The target is an ArsR family DNA-binding transcriptional regulator from Clostridiaceae.

Target sequence: MIEKGEIAIDKLANLFKIFCDVNRLKIFLSLKESPKSVSQIINDTGLSQPLVSFHIKVLRQANVIQSRREGTFVFNELTHPELVSYIESFSEFAEGKIITEDLFTGPNCKPLWLKKD

Starting antibody Fv, numbered sequentially along each chain: VH: DVQLQESGPSLVKPSQTLSLTCSVTGDSVSRNWWSWIRKFPGNRLEYMGYVFSEGGAFYNPSLKSRISITRDTSKNQYYLDLNSVTTEDTATYYCANSSLKYWGQGTLVTVSA VL: DIVLTQSPATLSVTPGNSVSLSCRASQSIRRRLHWYQQKSHESPRLLIKFATLRESGIPSRFSGSGSGTDFTLSINSVETEDFGMYFCQQSESTPYTFGGGTKLEIK

Co-folded model of the target and the binder:
């Protein structure tokens, strides 16, 4: 139970689902240094245009990225740039303290073998 | 890692154009957004503007008719031009990346007759 | 423009003591407040980003707190290398702006 304000566990789990796709996470993190056009995201991630466009739509619907207009140019930018730092803080656990191999499948992140929690 | 270095004149006469260059190593000028900041005598900092990855710029409205920020991707440099300077433009000028994490060493420009 | 007001203007401290520096914004900037240190003849050095997140390589004696309009940089057990100028900067709205600075000096 969180003292200052209880967060629903399902809301927190849904937050993590936004980033559980490798390609979507790559796209999100590619924006950490500056806003970027779709073309720049493609170049930085090496992903195809259709795949980048799909995941950008998901990230925009989740309000974790937004459009930024500079004159006639439109860029993608992080709505909550501090989130990058929180995501990156998990790296030491992902790099050997927790088993992170391909244990899950699909966008709902179900374990390949787990029938129950 | 990313390094920035300012270059240009240290003395400019009133009414002239102050022109500075920022040379970037460790990153591409075309891939990120890049800023100019100045620090006046008395430790007041002013954010001047930035050039973004598509080559356009944002300028602080306080400078809008006098400032131009441009880039040359083949030289991996970006530039500050400040027109019609007065003694009030005497400051240390810094280039920096968009998050203001990486800064050049700064260059003092004095505007004096 | 969003005005950032830093206080005090000068803070004298004996090494080993702890201090807090204040930055107040003229309107909410959420957590888009960043803290910089600048020593004589050096470029600004980013200490804390987004109000609370210490930049890589910054000693743990530096910490930030606050959100909205009221922000604090804390330095536990000030060391001699910590003396210099401290600036806050907002990235919520263009033009980005800086506070007027707090000079941290030896008592």
């Amino acid at each position: 139970m969180i003292e200052k304000g209880e967060i629903a566990i399902d809301k927190l789990a849904n937050l993590f689902k936004i980033f559980c796709d490798v390609n979507r996470l790559k796209i999100f993190l590619s924006l950490k240094e500056s806003p970027k056009s779709v073309s720049q995201i493609i170049n930085d991630t090496g992903l195809s245009q259709p795949l980048v466009s799909f995941h950008i739509k998901v990230l925009r619907q989740a309000n974790v990225i937004q459009s930024r207009r500079e004159g006639t140019f439109v860029f993608n930018e992080l709505t909550h740039p501090e989130l990058v730092s929180y995501i990156e803080s998990f790296s030491e656990f992902a790099e050997g303290k927790i088993i992170t191999e391909d244990l899950f499948t699909g966008p709902n992140c179900k374990p390949l073998w787990l029938k129950k929690d | 890692d990313v390094q920035l270095q300012e270059s240009g004149p240290s003395l400019v006469k009133p009414s002239q154009t102050l022109s500075l260059t920022c040379s970037v190593t460790g990153d591409s000028v075309s891939r990120n957004w890049w800023s100019w900041i100045r620090k006046f005598p008395g430790n007041r900092l002013e954010y001047m503007g930035y050039v973004f990855s598509e080559g356009g710029a944002f300028y602080n409205p306080s400078l809008k008719s006098r400032i131009s920020i441009t880039r040359d991707t083949s030289k991996n440099q970006y530039y500050l031009d400040l027109n019609s300077v007065t003694t009030e433009d005497t400051a240390t000028y810094y280039c920096a990346n968009s998050s203001l994490k990486y800064w050049g060493q700064g260059t003092l420009v004095t505007v004096s007759a | 423009d969003i005005v950032l007001t830093q206080s005090p203007a000068t803070l004298s401290v004996t090494p080993g003591n702890s201090v807090s520096l204040s930055c107040r914004a003229s309107q909410s900037i959420r957590r888009r407040l960043h803290w910089y240190q600048q020593k004589s003849h050096e470029s600004p050095r980013l200490l804390i980003k987004f109000a609370t997140l210490r930049e890589s390589g910054i000693p743990s004696r530096f910490s930030g707190s606050g959100s909205g309009t009221d922000f604090t940089l804390s330095i536990n057990s000030v060391e001699t290398e910590d003396f210099g100028m401290y600036f806050c900067q907002q990235s919520e709205s263009t033009p980005y702006t800086f506070g007027g600075g707090t000079k941290l000096e030896i008592k």

The structures and binding outcomes described here were all predicted by computation rather than measured.

## Mutant 1

Predicted affinity improved after the change of L:arginine 32 to glutamine (L: and H: mark the antibody's light and heavy chains; unprefixed residues are the target's). In CDR-L1, the arginine had rested against Pro81 and hydrogen-bonded to the Thr79 backbone. Glutamine kept the Pro81 contact and bonded to Glu82, while L:Arg30 took over Thr79 and also bonded to His80. This rearrangement apparently outweighed the loss of the L:Arg31–Glu82 salt bridge and the L:Tyr96–Arg68 hydrogen bond. The mutant became the working design.

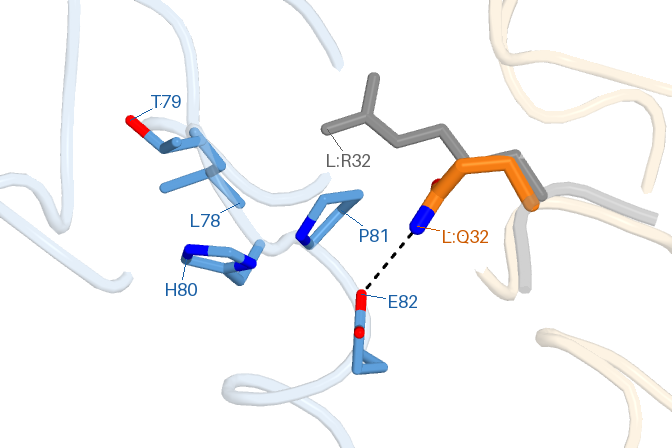
L:Arg32 (gray) changed to glutamine (orange), with target residues Thr79, His80, Pro81 and Glu82 in blue. Here and below, any dashes link polar atoms that lie close in one sampled model; the discussion ignores those that don't recur across predictions.

## Mutant 2

With H:serine 99 changed to arginine, the antibody was predicted to be a stronger binder than the working design. This CDR-H3 serine had only grazed Glu33. Arginine, probably helped by its length, hydrogen-bonded to the backbone of Lys32 in the same target loop, and the L:Tyr96–Arg68 bond returned. The change was kept.

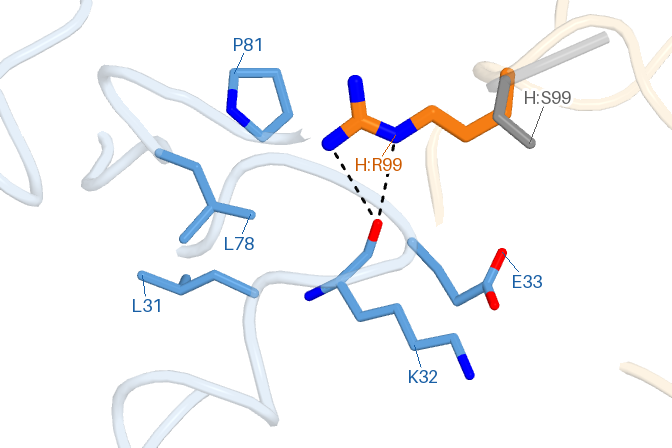
H:Ser99 changed to arginine, beside Lys32 and Glu33.

## Mutant 3

When given the change of H:tyrosine 50 to isoleucine, the antibody was expected to bind worse. The CDR-H2 tyrosine had hydrogen-bonded to the strand residues Arg68 and Glu70 and lain against the latter. Isoleucine, shorter and nonpolar, made no lasting contact with this charged pair. H:Trp33 also lost its packing with Glu70, and H:Glu54 with Phe73 and Phe75. Tyrosine stayed.

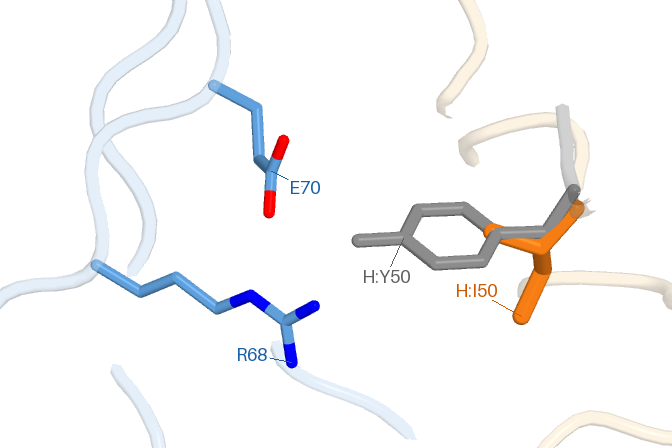
H:Tyr50 changed to isoleucine, beside Arg68 and Glu70.

## Mutant 4

The L:phenylalanine 50 to tyrosine mutant was predicted to bind about as strongly as the working design. Either ring lay against Pro81 and Glu82 from CDR-L2, and the added hydroxyl found no hydrogen-bonding partner on the target. Phenylalanine was retained.

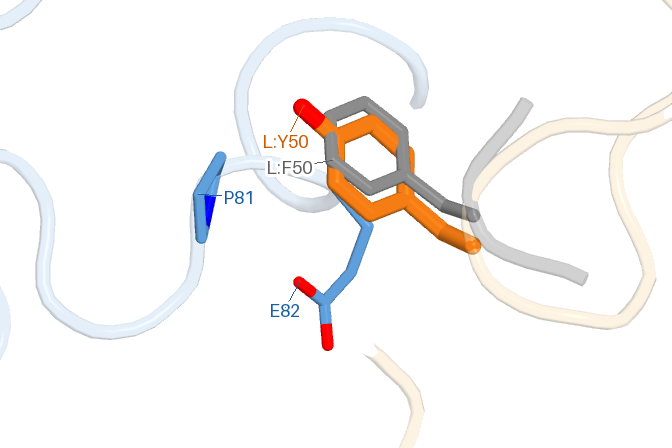
L:Phe50 changed to tyrosine, beside Pro81 and Glu82.

## Mutant 5

Computed affinity fell after the change of H:phenylalanine 52 to methionine. The CDR-H2 ring had nestled against Glu70, Phe73 and Phe75, but methionine missed Phe73. H:Trp33 and H:Tyr50 also stopped packing against Glu70, and L:Tyr96 released Arg68. A flexible side chain seemed to support this cluster less well than a flat ring, and the change was discarded.

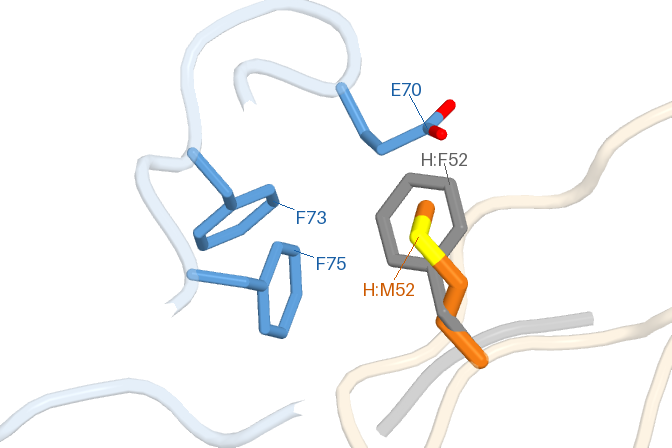
H:Phe52 changed to methionine, beside Glu70, Phe73 and Phe75.

## Mutant 6

Carrying H:arginine 99 to glycine, the antibody was predicted to be a weaker binder. Without a side chain, this position lost its hydrogen bond to the Lys32 backbone. Together with the earlier serine result, this suggested that reaching the target loop mattered. Arginine remained.

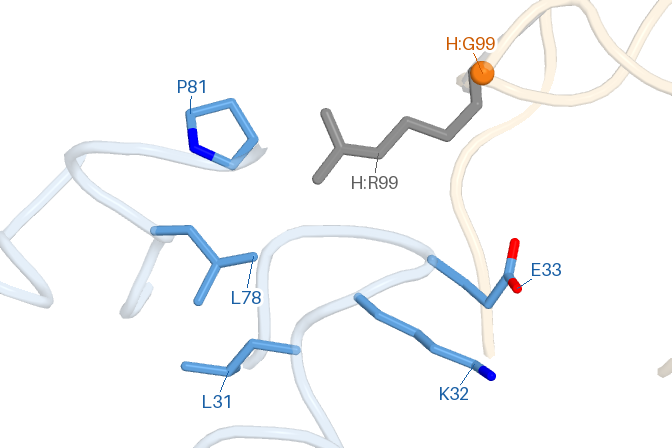
H:Arg99 changed to glycine, beside Lys32 and Glu33.

## Mutant 7

Changing H:tyrosine 50 to phenylalanine was expected to make the antibody bind worse. With the hydroxyl removed, the hydrogen bonds to Arg68 and Glu70 gave way to glancing contact. H:Trp33 again lost Glu70, although H:Glu54 settled against Ser37. As with isoleucine, the likely shortcoming was the lack of a polar group, and tyrosine was kept.

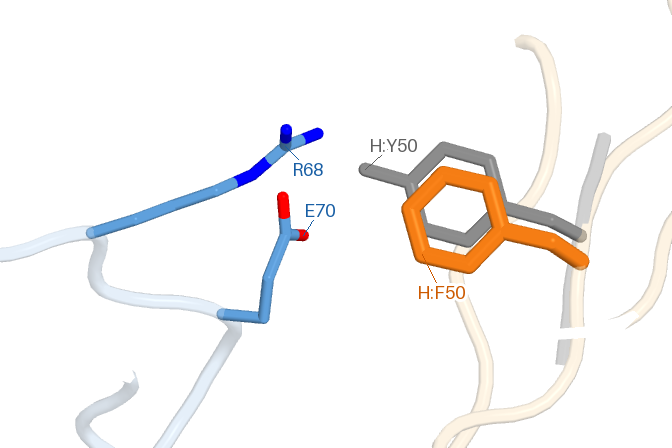
H:Tyr50 changed to phenylalanine, beside Arg68 and Glu70.

## Mutant 8

The L:arginine 30 to threonine mutant bound less strongly in the prediction. Since the first mutant, this CDR-L1 arginine had hydrogen-bonded to His80 and the Thr79 backbone. Threonine can also donate a hydrogen bond, but was presumably too short to reach that loop. The change was dropped.

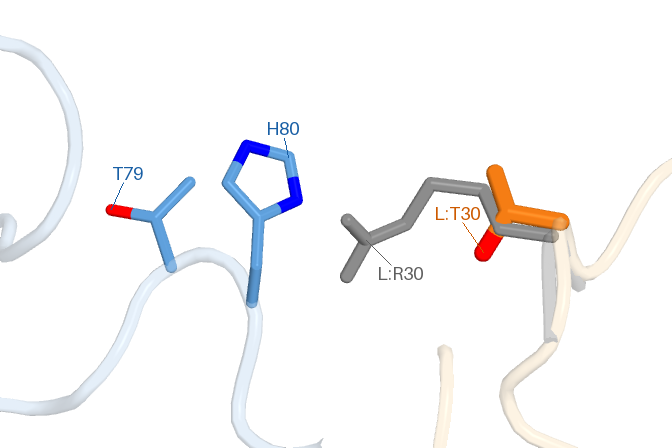
L:Arg30 changed to threonine, beside Thr79 and His80.

## Mutant 9

Predicted affinity was essentially unchanged after the change of L:tyrosine 96 to alanine. The hydrogen bond from this CDR-L3 position to Arg68 disappeared, as did that between H:Glu54 and Ser37. The Arg68 bond had already come and gone in other mutants, and evidently contributed little. The working design kept its tyrosine.

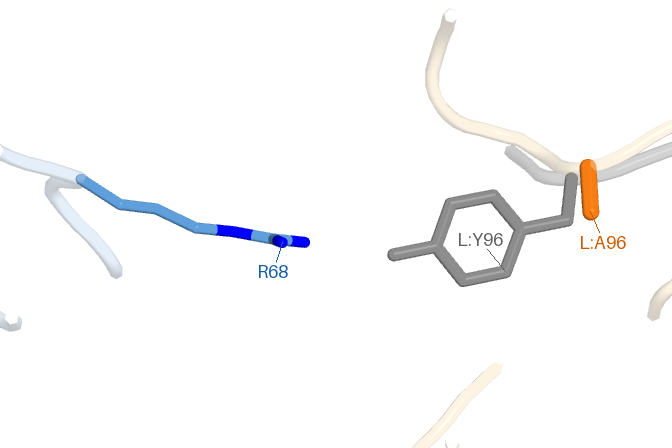
L:Tyr96 changed to alanine, beside Arg68.

## Mutant 10

With H:phenylalanine 52 changed to histidine, the antibody was predicted to be a stronger binder. Histidine preserved the packing against Glu70, Phe73 and Phe75, while the H:Glu54–Ser37 and L:Tyr96–Arg68 hydrogen bonds were lost. The contacts alone did not explain the gain, though a polar ring may suit a site bordered by both a carboxylate and aromatic residues. This became the working design.

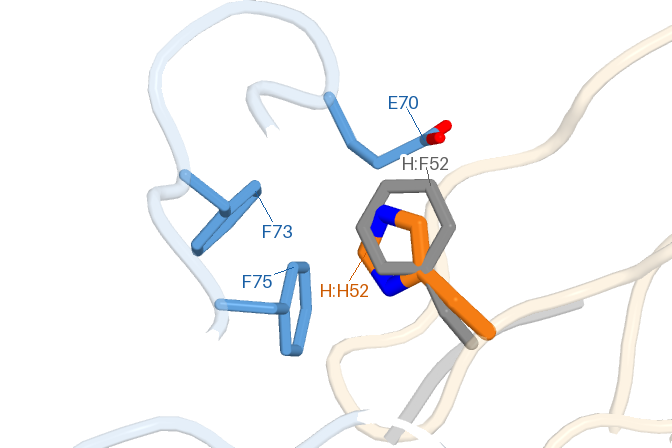
H:Phe52 changed to histidine, beside Glu70, Phe73 and Phe75.

## Mutant 11

Given the change of H:serine 98 to phenylalanine, the antibody was expected to bind better. This CDR-H3 position gave up a hydrogen bond to the Glu33 backbone and instead laid a ring against Ser34 and Pro35. The H:Arg31 backbone also bonded to Gln40, and L:Tyr96 regained Arg68. Proline offers a good nonpolar surface for an aromatic ring, and covering it plausibly outweighed the lost bond. The change was carried forward.

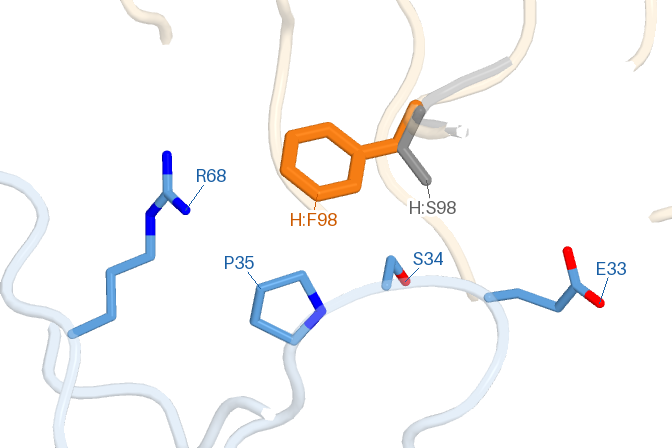
H:Ser98 changed to phenylalanine, beside Glu33, Ser34 and Pro35.

## Mutant 12

The L:tyrosine 96 to phenylalanine mutant was predicted to bind about as strongly as the working design. Removing the hydroxyl broke the bond to Arg68 and left the ring without a persistent target contact. Like alanine, phenylalanine suggested that this bond was dispensable. The change was not adopted.

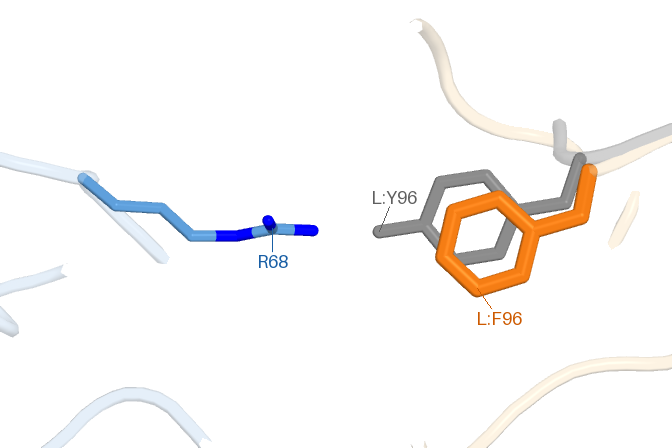
L:Tyr96 changed to phenylalanine, beside Arg68.

## Mutant 13

Modelled affinity was reduced after the change of H:histidine 52 to leucine. Like methionine, leucine touched Glu70 and Phe75 but missed Phe73. New hydrogen bonds from the H:Ser30 backbone to Gln40, the H:Trp33 backbone to Ser34, and H:Glu54 to Ser37 did not compensate. The position appeared to prefer a flat ring to hydrophobic bulk alone, and histidine stayed.

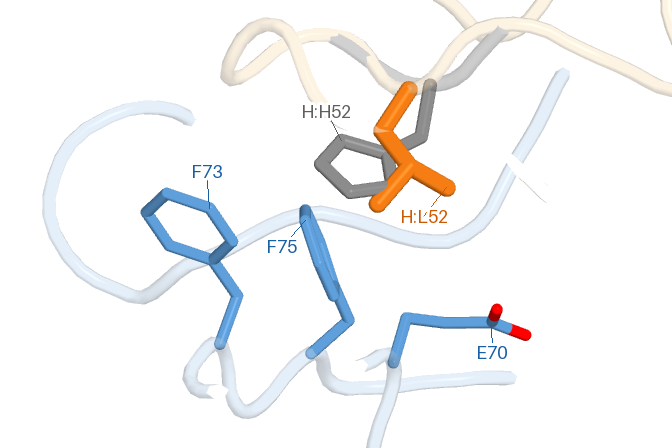
H:His52 changed to leucine, beside Glu70, Phe73 and Phe75.

## Mutant 14

Carrying L:leucine 53 to isoleucine, the antibody was predicted to bind much like the working design. The CDR-L2 leucine had leaned on Tyr86 in a target helix; isoleucine did so too and also touched Ser85. These similarly sized nonpolar side chains seemed interchangeable, and leucine was retained.

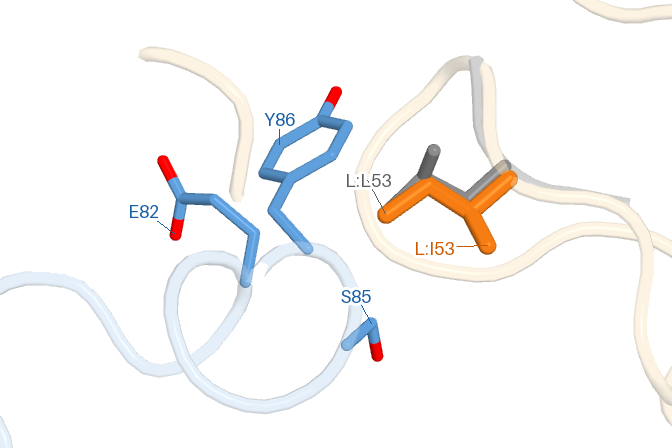
L:Leu53 changed to isoleucine, beside Ser85 and Tyr86.

## Mutant 15

Changing H:tyrosine 50 to histidine was expected to make no real difference to binding. Histidine lost the Arg68 bond and the packing against Glu70, but still hydrogen-bonded to Glu70. New bonds joined H:His52 to Glu70, H:Glu54 to Ser37, and the H:Trp33 backbone to Ser34. Meanwhile H:His52 and H:Glu54 left Phe73, and the H:Arg31 backbone released Gln40. Keeping a polar partner for Glu70 may explain why histidine was tolerated where isoleucine and phenylalanine were not. Tyrosine remained.

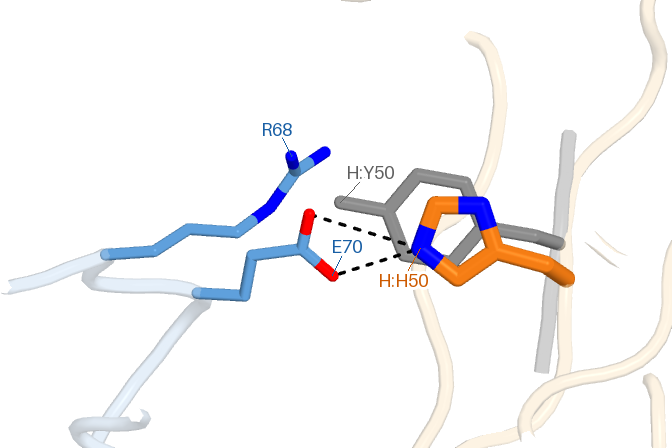
H:Tyr50 changed to histidine, beside Arg68 and Glu70.

## Mutant 16

The L:arginine 31 to tyrosine mutant bound about as strongly in the prediction. The CDR-L1 arginine had by now been hydrogen-bonding to Tyr86, whereas tyrosine merely brushed Glu82. That bond apparently added little, and the working design was left as it was.

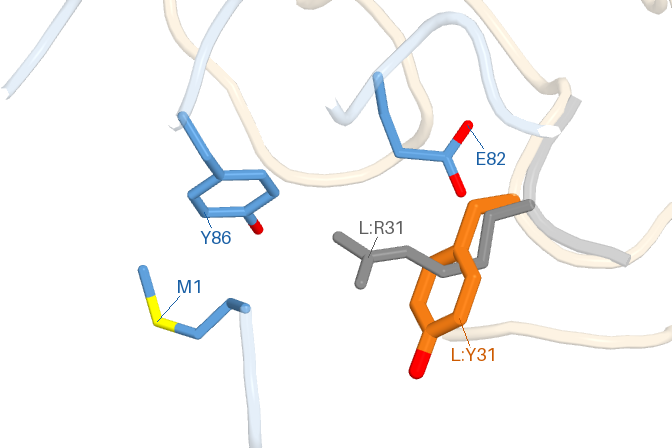
L:Arg31 changed to tyrosine, beside Glu82 and Tyr86.

## The resulting design

The best design overall was mutant 11, which combined L:Gln32, H:Arg99, H:His52 and H:Phe98. It was predicted to bind far better than the starting antibody, with a confidently modelled interface.

Final sequence: VH: DVQLQESGPSLVKPSQTLSLTCSVTGDSVSRNWWSWIRKFPGNRLEYMGYVHSEGGAFYNPSLKSRISITRDTSKNQYYLDLNSVTTEDTATYYCANFRLKYWGQGTLVTVSA VL: DIVLTQSPATLSVTPGNSVSLSCRASQSIRRQLHWYQQKSHESPRLLIKFATLRESGIPSRFSGSGSGTDFTLSINSVETEDFGMYFCQQSESTPYTFGGGTKLEIK

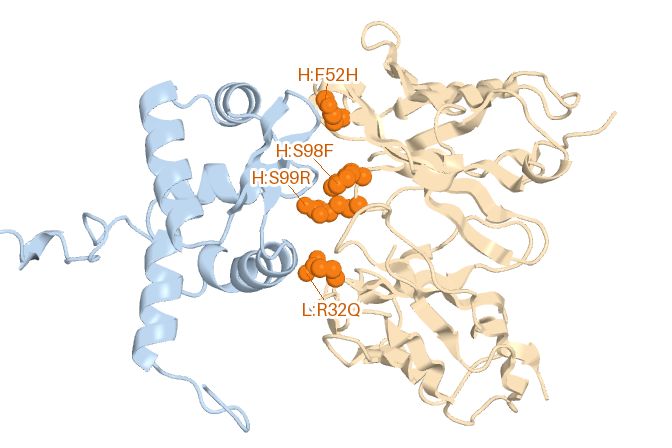
The final complex, with the target in pale blue, the antibody in pale orange and the changed side chains as orange spheres.

On the target's strands, the predictions favored a hydrogen-bonding ring at H:50, tyrosine or histidine, to meet Glu70. They also favored a flat ring at H:52, preferably histidine, against Glu70, Phe73 and Phe75. At the Lys32–Pro35 loop, they favored an aromatic ring at H:98 and the long reach of arginine at H:99. Around Thr79–Glu82, they favored arginine at L:30 with glutamine at L:32.

Phenylalanine or tyrosine served at L:50, and leucine or isoleucine at L:53, while L:31 and L:96 tolerated the loss of their hydrogen bonds. H:Trp33 spanned Pro35 and the strands, H:Asn32 bonded to Ser34, and H:Arg31 and H:Ser53 engaged the helix bearing Gln40 and Asp44, but these positions were never varied. The choices to avoid, according to the predictions, were nonpolar residues at H:50, aliphatic side chains at H:52, and short residues at H:99 or L:30.